Biochemist: How does a binder grip a surface where greasy side chains lie among charged ones? Here the target is a putative pre-16S rRNA nuclease from the Parcubacteria group, and the binder is a nanobody.

Target sequence: MSKYLGIDYGDKRIGIAISDEEGRFAFPRDVVLNEQGKLQECLDKIIEKENISAIIVGLPLNFRMKDTAQTTKVRRFGKFLQEKFHKEVIFENEILSTKESERFGGSTKEMIDASSAALILQSYLSRLK

Starting nanobody: QVQLQESGGGLVQPGGSLRLSCSASGSLSKFVMVGWYRQALGKQRELVANIIGEAFRQYIDSVKGRFTISRDNAKNMVYLQMNSLKPEDTAVYFCNAQRLLGGWYSDRTDYWGQGTQVTVSS

Folding the sequences together gives this model.
Amino acid sequence: MSKYLGIDYGDKRIGIAISDEEGRFAFPRDVVLNEQGKLQECLDKIIEKENISAIIVGLPLNFRMKDTAQTTKVRRFGKFLQEKFHKEVIFENEILSTKESERFGGSTKEMIDASSAALILQSYLSRLK
Amino acid sequence: QVQLQESGGGLVQPGGSLRLSCSASGSLSKFVMVGWYRQALGKQRELVANIIGEAFRQYIDSVKGRFTISRDNAKNMVYLQMNSLKPEDTAVYFCNAQRLLGGWYSDRTDYWGQGTQVTVSS
């Protein structure tokens, strides 16, 4: 069984989630600073330690399904991941409803970022069924 | 260190209901995930339900629509309302809480309760 990695890309911080071995449930894993050396070192360790089959990256689209400046950064980040780690990178659209946004209230910033990564990954995993 | 203690287990007939409670000795608001797992005799421990952050809930398919998980951070409590119980729900139920330790290599630190027995039999 292979695990999936979920990523919530941000300018300052990146949220990381990982699936169970059966690919049914996503769990928050870590939050790292978006600094090239620290990010790459973290991803190297996770990908080496875990048997990762694919990396799911949240793609922030507006309500009109159009790219933003952040979307462009996220697509570039996905290309880096694919080239660096030789893993399939799949984008998961992040058009969050008001109900889904309310699920993160009351948490610290680190918990929010990791929880967002888990939600992104869980959305993808739910579509595989 | 946080200690978790379950209560509310017992013997119930099929179709009955139970409410499990999990009391934490420390603040639950610092945990990224809280949940309930179960272990039936001769089987491995499996997830039943969890809450990621404050409100995002996950359930295994076999309990969807019958079980409801909730948390009360002010009281440091986690609950599992179990309705329409079936013999297949018979197991020891464990409360679990997880927090991130920080850093790129961190494993999650899991805290577990001692478990409470739920038995559903006719």

Structural biologist: None of these binders has been made or assayed; structures and outcomes alike are computed. Numbering runs sequentially along each chain, not by an antibody scheme.

At the start, the binder's Val32, Met33, Leu47, Ile52, Gln58 and Ile60 cover the target's Phe25, Phe27 and Pro28. Binder Phe56 rests on target Arg103, Leu119 and Gln122, while binder Asp107 forms salt bridges with target Arg29 and Lys49.

Biochemist: In the first round, is the nanobody predicted to bind better with N50M?

Structural biologist: No, worse. Asn50, in CDR2, only grazes the target's Phe27, and with methionine no reliable bound arrangement emerges. The contacts don't explain the loss. The starting design stays.

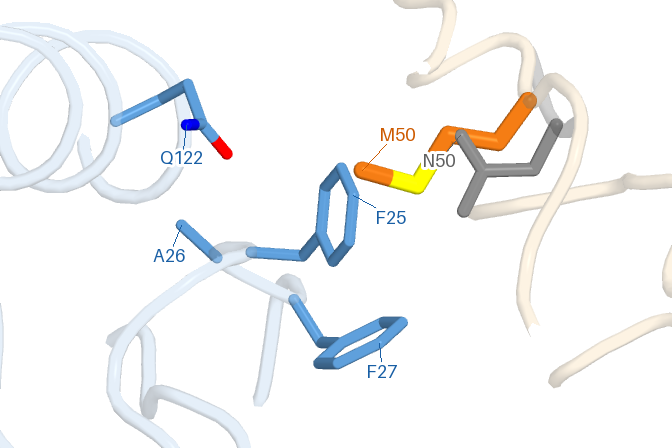
N50M near target Phe25, Phe27 and Gln122, with the old side chain gray, the new one orange and target residues blue. Here and below, any dashes link polar atoms that lie close in one sampled model; the description keeps to bonds found in a majority of the models.

Biochemist: Sort N50F with W104I into a predicted bin: stronger binder, weaker binder, or no change.

Structural biologist: No change. The binder's new Phe50 lies against target Phe25 and Phe27. In CDR3, Trp104 meets target Glu41 and Cys42, whereas Ile104 meets target Lys38. A gain and a loss may cancel, or neither substitution may matter much. Neither is kept.

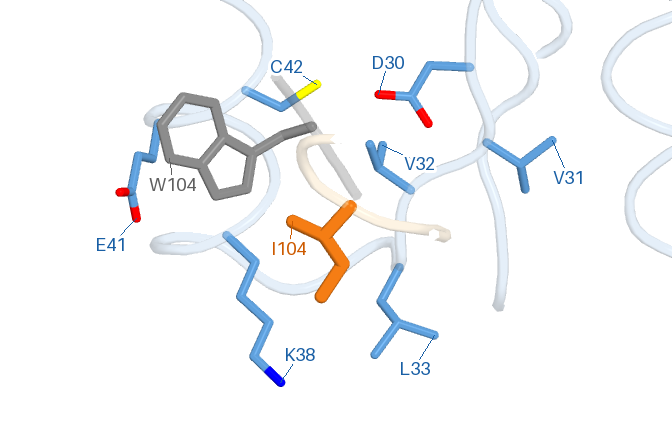
W104I, with target residues including Lys38, Glu41 and Cys42.

Biochemist: Is modelled binding preserved in the V32I variant?

Structural biologist: Preserved and improved. This CDR1 valine sits on the target's Pro28. Isoleucine, one carbon larger, holds that contact and also reaches target Met111, so it probably fills the nonpolar space between strand and helix better. Binder Leu100 also settles against target Glu110 and Ala114. This becomes the best design so far.

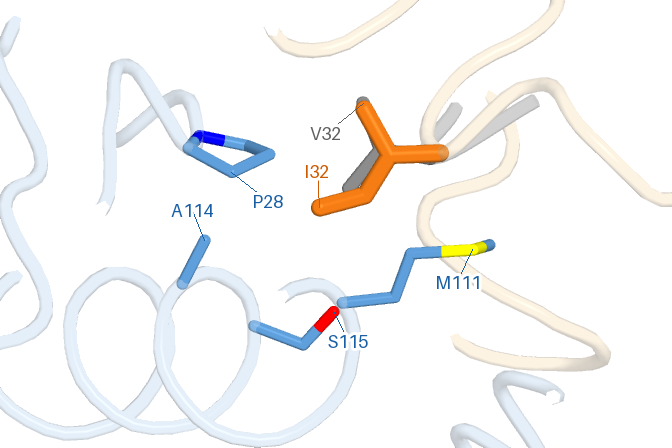
V32I beside target Pro28, Met111, Ala114 and Ser115.

Biochemist: Does Y105G make this a better binder in the predictions?

Structural biologist: No, it's about the same. Tyr105, in CDR3, leans on the target's Lys45, while glycine merely brushes target Asp30 and Cys42. Binder Ile52 picks up target Ser115, and binder Leu100 loses its new contacts. The ring seems dispensable, but the substitution isn't adopted here.

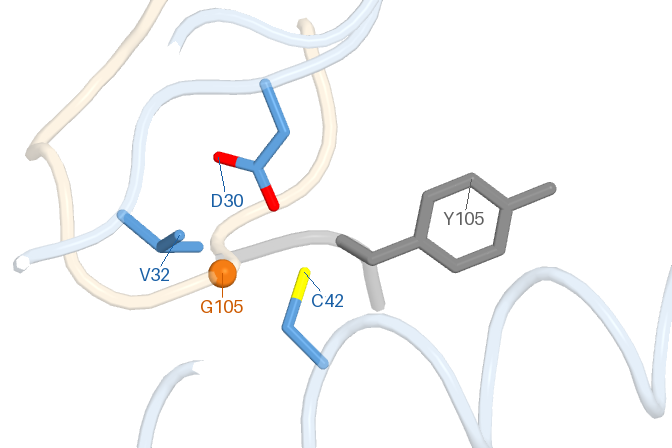
Y105G near target Asp30, Val32 and Cys42, with the old binder laid onto the new pose.

Biochemist: Classify the predicted effect of G53F on binding as increased, decreased, or unchanged.

Structural biologist: Increased. Gly53, in CDR2, scarcely reaches the target's Phe104. Phenylalanine puts a ring against target Ser107 and Met111, plausibly burying surface that glycine leaves open. Binder Met33 and Ile52 also gain contacts with target Pro28 and Ser115, respectively. G53F is carried forward with V32I.

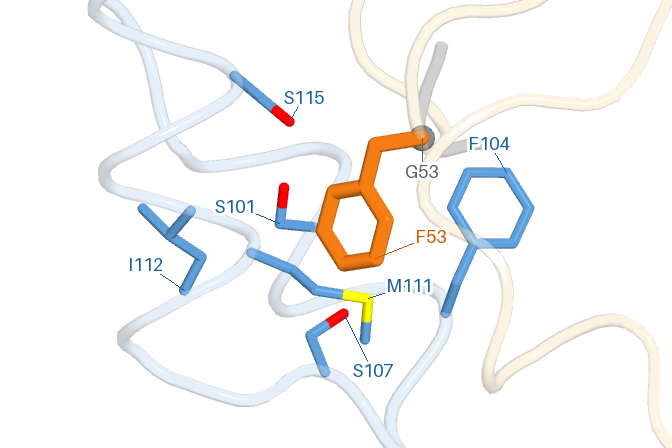
G53F among target Phe104, Ser107, Met111, Ile112 and Ser115.

Biochemist: Is the nanobody expected to bind better with I52Y?

Structural biologist: No, far worse. Ile52, in CDR2, fits against the target's Pro28 and Ser115, and the tyrosine variant has no convincing placement on the target. I infer that a long ring with a polar tip is a poor fit there. Isoleucine stays.

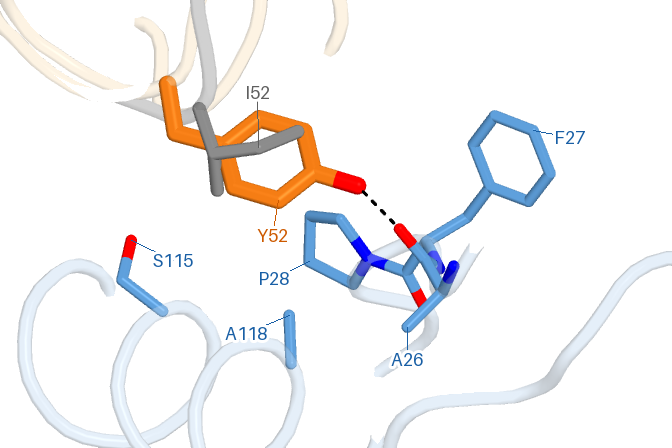
I52Y, with target Phe27, Pro28, Ser115 and Ala118.

Biochemist: Take S29N, I32L, F53M and L100I together. Which predicted bin: stronger, weaker, or no change?

Structural biologist: Much weaker, with no trustworthy model of the complex. Beforehand, binder Ile32 and Phe53 both press on target Met111, while binder Ser29 and Leu100 make only glancing contacts. Moving the branch at position 32 or removing the ring at 53 could spoil that fit, but no single substitution can be blamed. All are dropped.

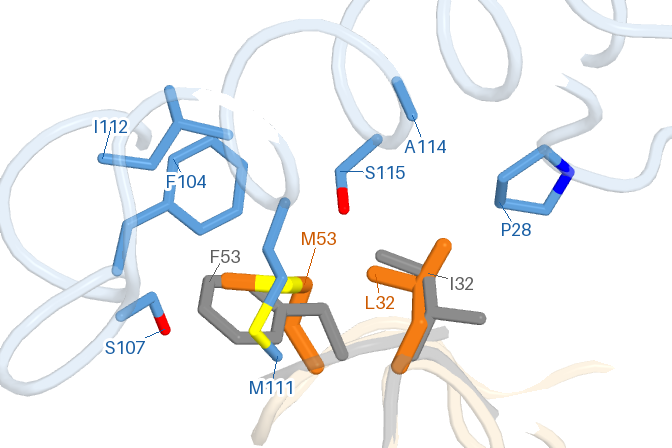
F53M and I32L, with target residues including Pro28, Ser107 and Met111.

Biochemist: Is predicted binding preserved with W104Y plus Y105G?

Structural biologist: Preserved and improved. In the best design so far, binder Trp104 only skims target Leu33, and its replacement only skims target Asp30. Binder position 105 has no consistent partner either way, so the contacts don't explain the gain. Y105G alone is neutral in the earlier round, which hints at W104Y, but that design lacks the binder's Phe53. Both substitutions are kept.

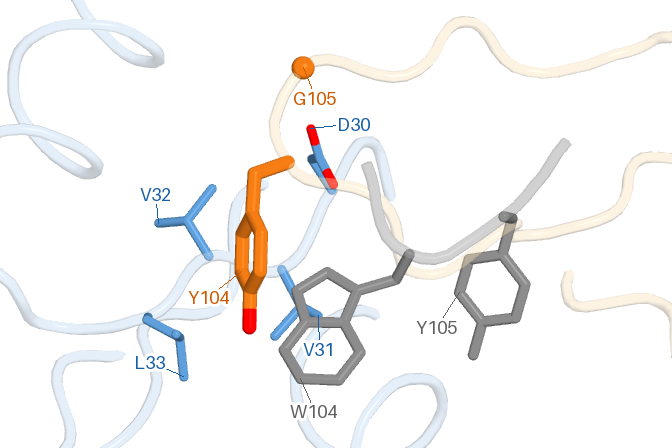
W104Y and Y105G near target Asp30, Val31, Val32 and Leu33, with the old binder laid onto the new pose.

Biochemist: Does M33Y make it a better binder, as modelled?

Structural biologist: No, a far worse one. Met33, in CDR1, lies over the target's Phe27 and Pro28. With tyrosine, the binder can't be placed with any confidence. A rigid ring may crowd a spot where a flexible chain can adapt. The substitution is discarded.

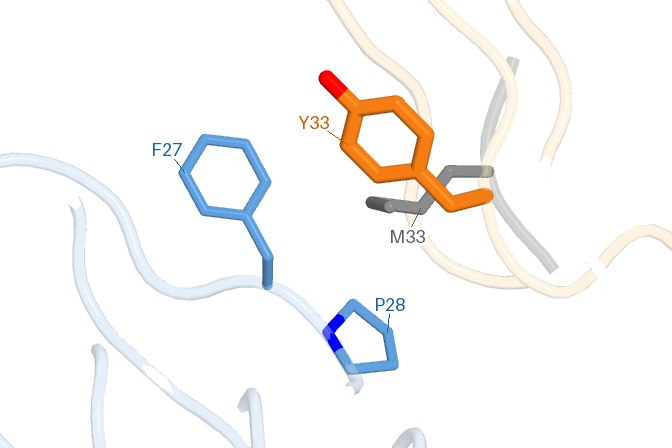
M33Y beside target Phe27 and Pro28.

Biochemist: Classify computed binding with I32L, N50S, A55S and L100I: increased, decreased, or unchanged?

Structural biologist: Sharply decreased, and no dependable pose remains. Before the change, binder Ile32 contacts target Pro28 and Met111, and binder Leu100 contacts target Arg29, Glu110 and Ala114. The binder's Asn50 and Ala55 hardly engage. I32L and L100I now appear together in two badly performing sets, so side-chain branching may matter, though neither is isolated. Nothing is carried forward.

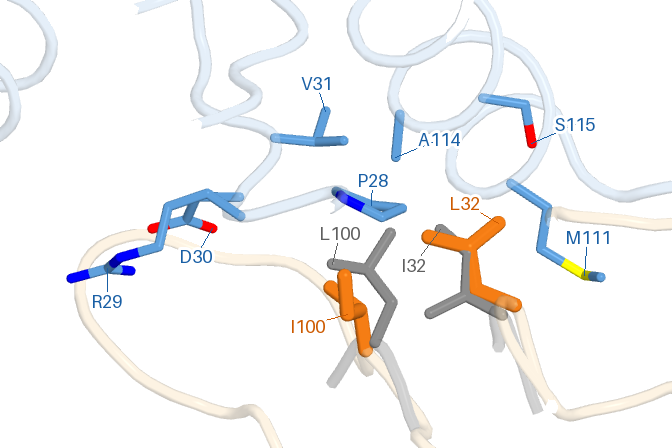
L100I and I32L, with target residues including Pro28, Arg29, Met111 and Ala114.

Biochemist: Is binding predicted to be better with R108S?

Structural biologist: No, about the same. Neither arginine nor serine at this CDR3 position keeps a steady hold on the target, which may be why losing the charge matters little. The best design so far stands.

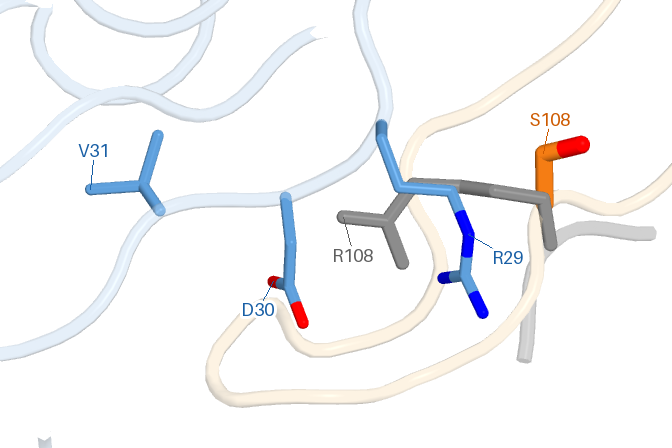
R108S, with target Arg29, Asp30 and Val31.

Biochemist: Sort F56Y by its prediction: stronger binder, weaker binder, or no change.

Structural biologist: A far weaker binder. Phe56, in CDR2, now sits on the target helix at Ala118, Leu119 and Gln122. Tyrosine keeps the latter two but loses the alanine, and binder Leu100 loses target Glu110 and Ala114. The only addition is a hydroxyl, which may be costly to pull out of water onto this largely nonpolar patch. It isn't kept.

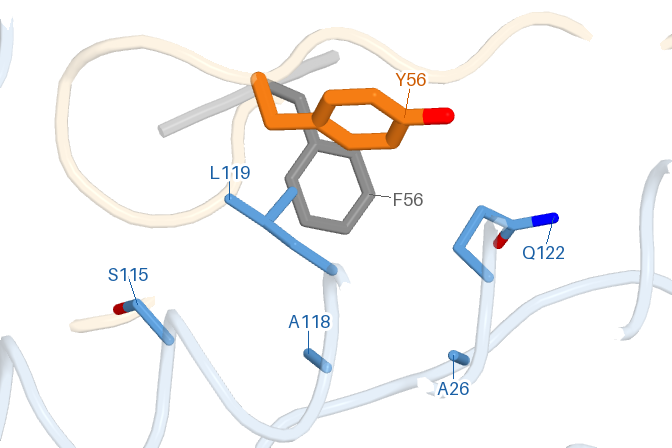
F56Y beside target Ala118, Leu119 and Gln122.

Biochemist: Is binding expected to be preserved in the G102F variant?

Structural biologist: Yes, essentially preserved. Gly102, in CDR3, has no regular partner, whereas phenylalanine reaches target Asp30, Val31, Glu110 and Met111. Binder Gly103 adds a backbone hydrogen bond to target Val31. However, binder Leu100 gives up target Glu110 and Ala114, so the ring may simply trade one set of contacts for another. Glycine stays.

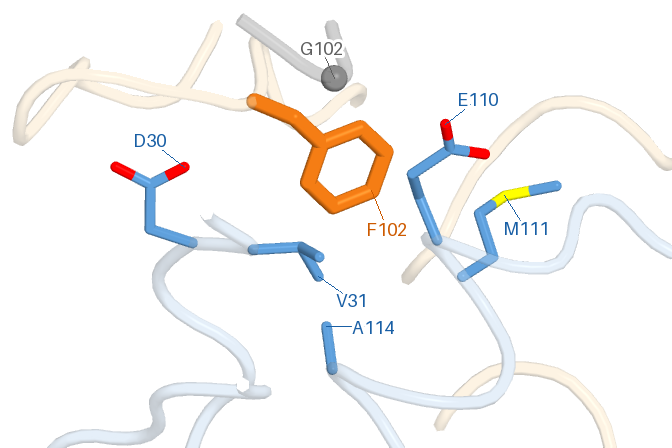
G102F among target Asp30, Val31, Glu110, Met111 and Ala114.

Biochemist: Does F53L make this a better binder, by prediction?

Structural biologist: No, a worse one. Like the binder's Phe53, leucine touches target Ser107 and Met111, and it even adds target Phe104 and Ser115. Yet binder Phe56 loses target Ala118. Perhaps the flat ring seats CDR2 better than a branched chain does; touching more residues needn't mean fitting better. Phenylalanine is retained.

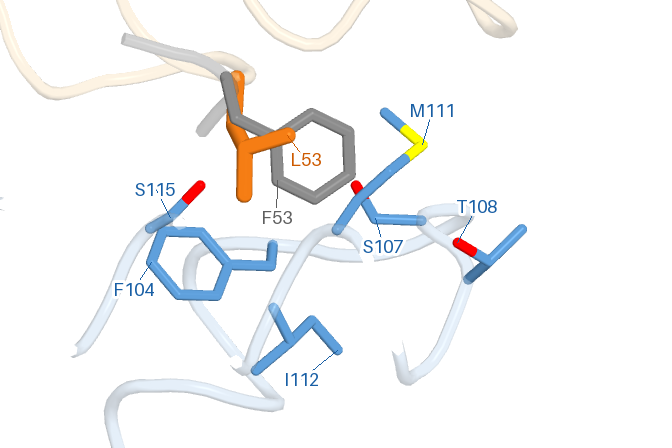
F53L among target Phe104, Ser107, Met111 and Ser115.

Biochemist: Classify the modelled effect of S29G on binding as increased, decreased, or unchanged.

Structural biologist: Unchanged. Serine and glycine at this CDR1 position both just brush the target's Met111, so the hydroxyl seems to contribute little. The substitution is left out.

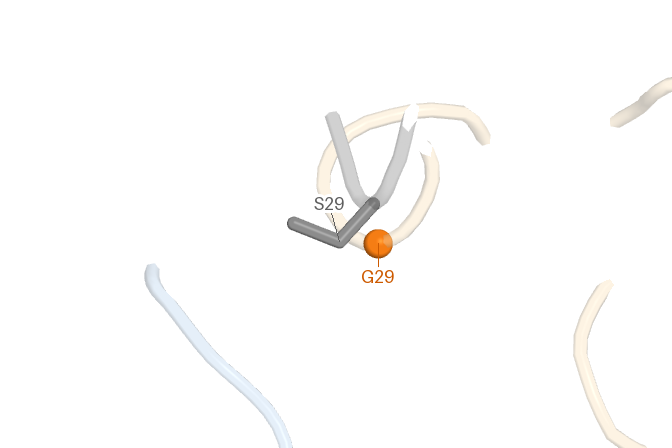
S29G, with no target residue close enough to be drawn.

Biochemist: Is the nanobody predicted to bind better with I52N and F53I?

Structural biologist: No, far worse, and the pose shifts. Binder Asn52 hydrogen-bonds to target Ser115, replacing isoleucine's packing there and on target Pro28. Binder Ile53 leaves target Ser107, lies against target Met111, Ile112 and Ser115, and makes a backbone hydrogen bond to target Phe104. Other contacts appear too, but binder Met33 and Leu47 both lose target Phe27, and binder Phe56 loses target Ala118. The new hydrogen bonds apparently don't repay the lost packing. The blame can't be divided, and both substitutions are dropped.

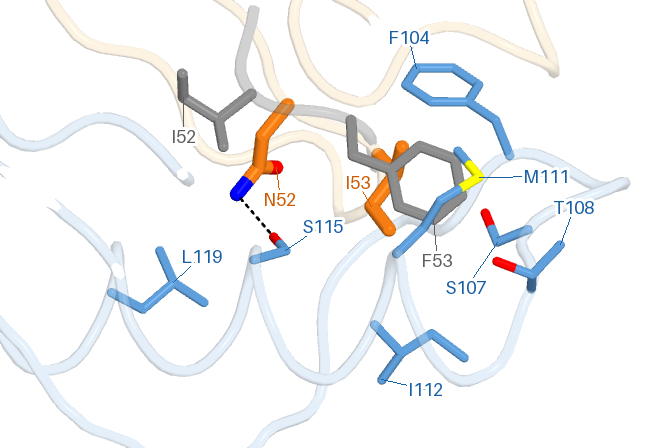
F53I and I52N, with target residues including Phe104, Met111, Ile112 and Ser115.

Biochemist: Sort M33N, F56W, D107G and R108S, taken together, into a predicted bin: stronger, weaker, or no change.

Structural biologist: Stronger, and all four are kept. Binder Trp56 covers target Ala118, Leu119 and Gln122, as phenylalanine does, with a broader ring. Binder Asn33 gives up methionine's packing and only grazes target Phe27. In CDR3, two previously unengaged positions come into play: Gly107 hydrogen-bonds through its backbone to target Asp30, and Ser108 brushes target Pro28 and Arg29.

Binder Gln98 gains a hydrogen bond to the backbone of target Pro28, and binder Tyr104 meets target Arg13 and Glu110. In exchange, binder Ile52 loses target Ser115, and binder Gln58 loses hydrogen bonds to target Ala26 and Gln122. Smaller residues may let CDR3 lie closer to the target's strand. R108S alone is neutral, and the other three can't be credited separately.

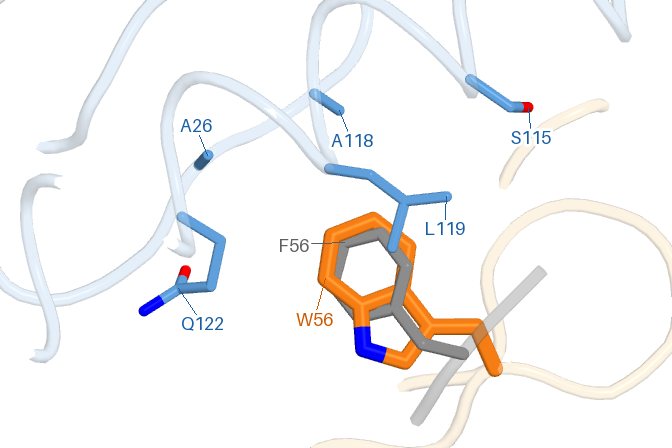
F56W beside target Ala118, Leu119 and Gln122.

Biochemist: Which design comes out best overall?

Structural biologist: That one, carrying V32I, M33N, G53F, F56W, W104Y, Y105G, D107G and R108S. It is predicted to bind far better than the start, with a confidently modelled interface.

Final sequence: QVQLQESGGGLVQPGGSLRLSCSASGSLSKFINVGWYRQALGKQRELVANIIFEAWRQYIDSVKGRFTISRDNAKNMVYLQMNSLKPEDTAVYFCNAQRLLGGYGSGSTDYWGQGTQVTVSS

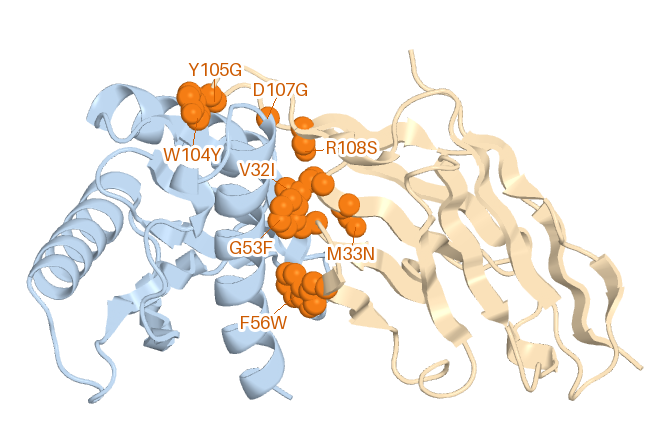
The whole final complex, with the target pale blue, the binder pale orange and side chains that differ from the start as orange spheres.

Biochemist: So what does this target want from a binder?

Structural biologist: The predictions favor closely fitted nonpolar side chains. Binder Ile32 and Ile52 cover target Pro28, and binder Ile32, Phe53 and Leu100 surround target Met111. Binder position 56 suits phenylalanine or, in the final combination, tryptophan against target Ala118, Leu119 and Gln122. The framework contributes too, with Leu47 and Ile60 on target Phe25, and binder Asp61 salt-bridged to target Lys129.

In CDR3, the favored combination spreads Tyr104 across target Arg13, Val31 to Leu33, and Glu110. Binder Gly105 and Gly107 offer their backbones to target Asp30, while binder Gln98 bonds to the backbone of target Pro28.

The predictions disfavor tyrosine at binder positions 33, 52 and 56, methionine at 50 and leucine at 53. Less certainly, they argue against exchanging isoleucine and leucine at 32 and 100, and against trading the central nonpolar packing for hydrogen bonds.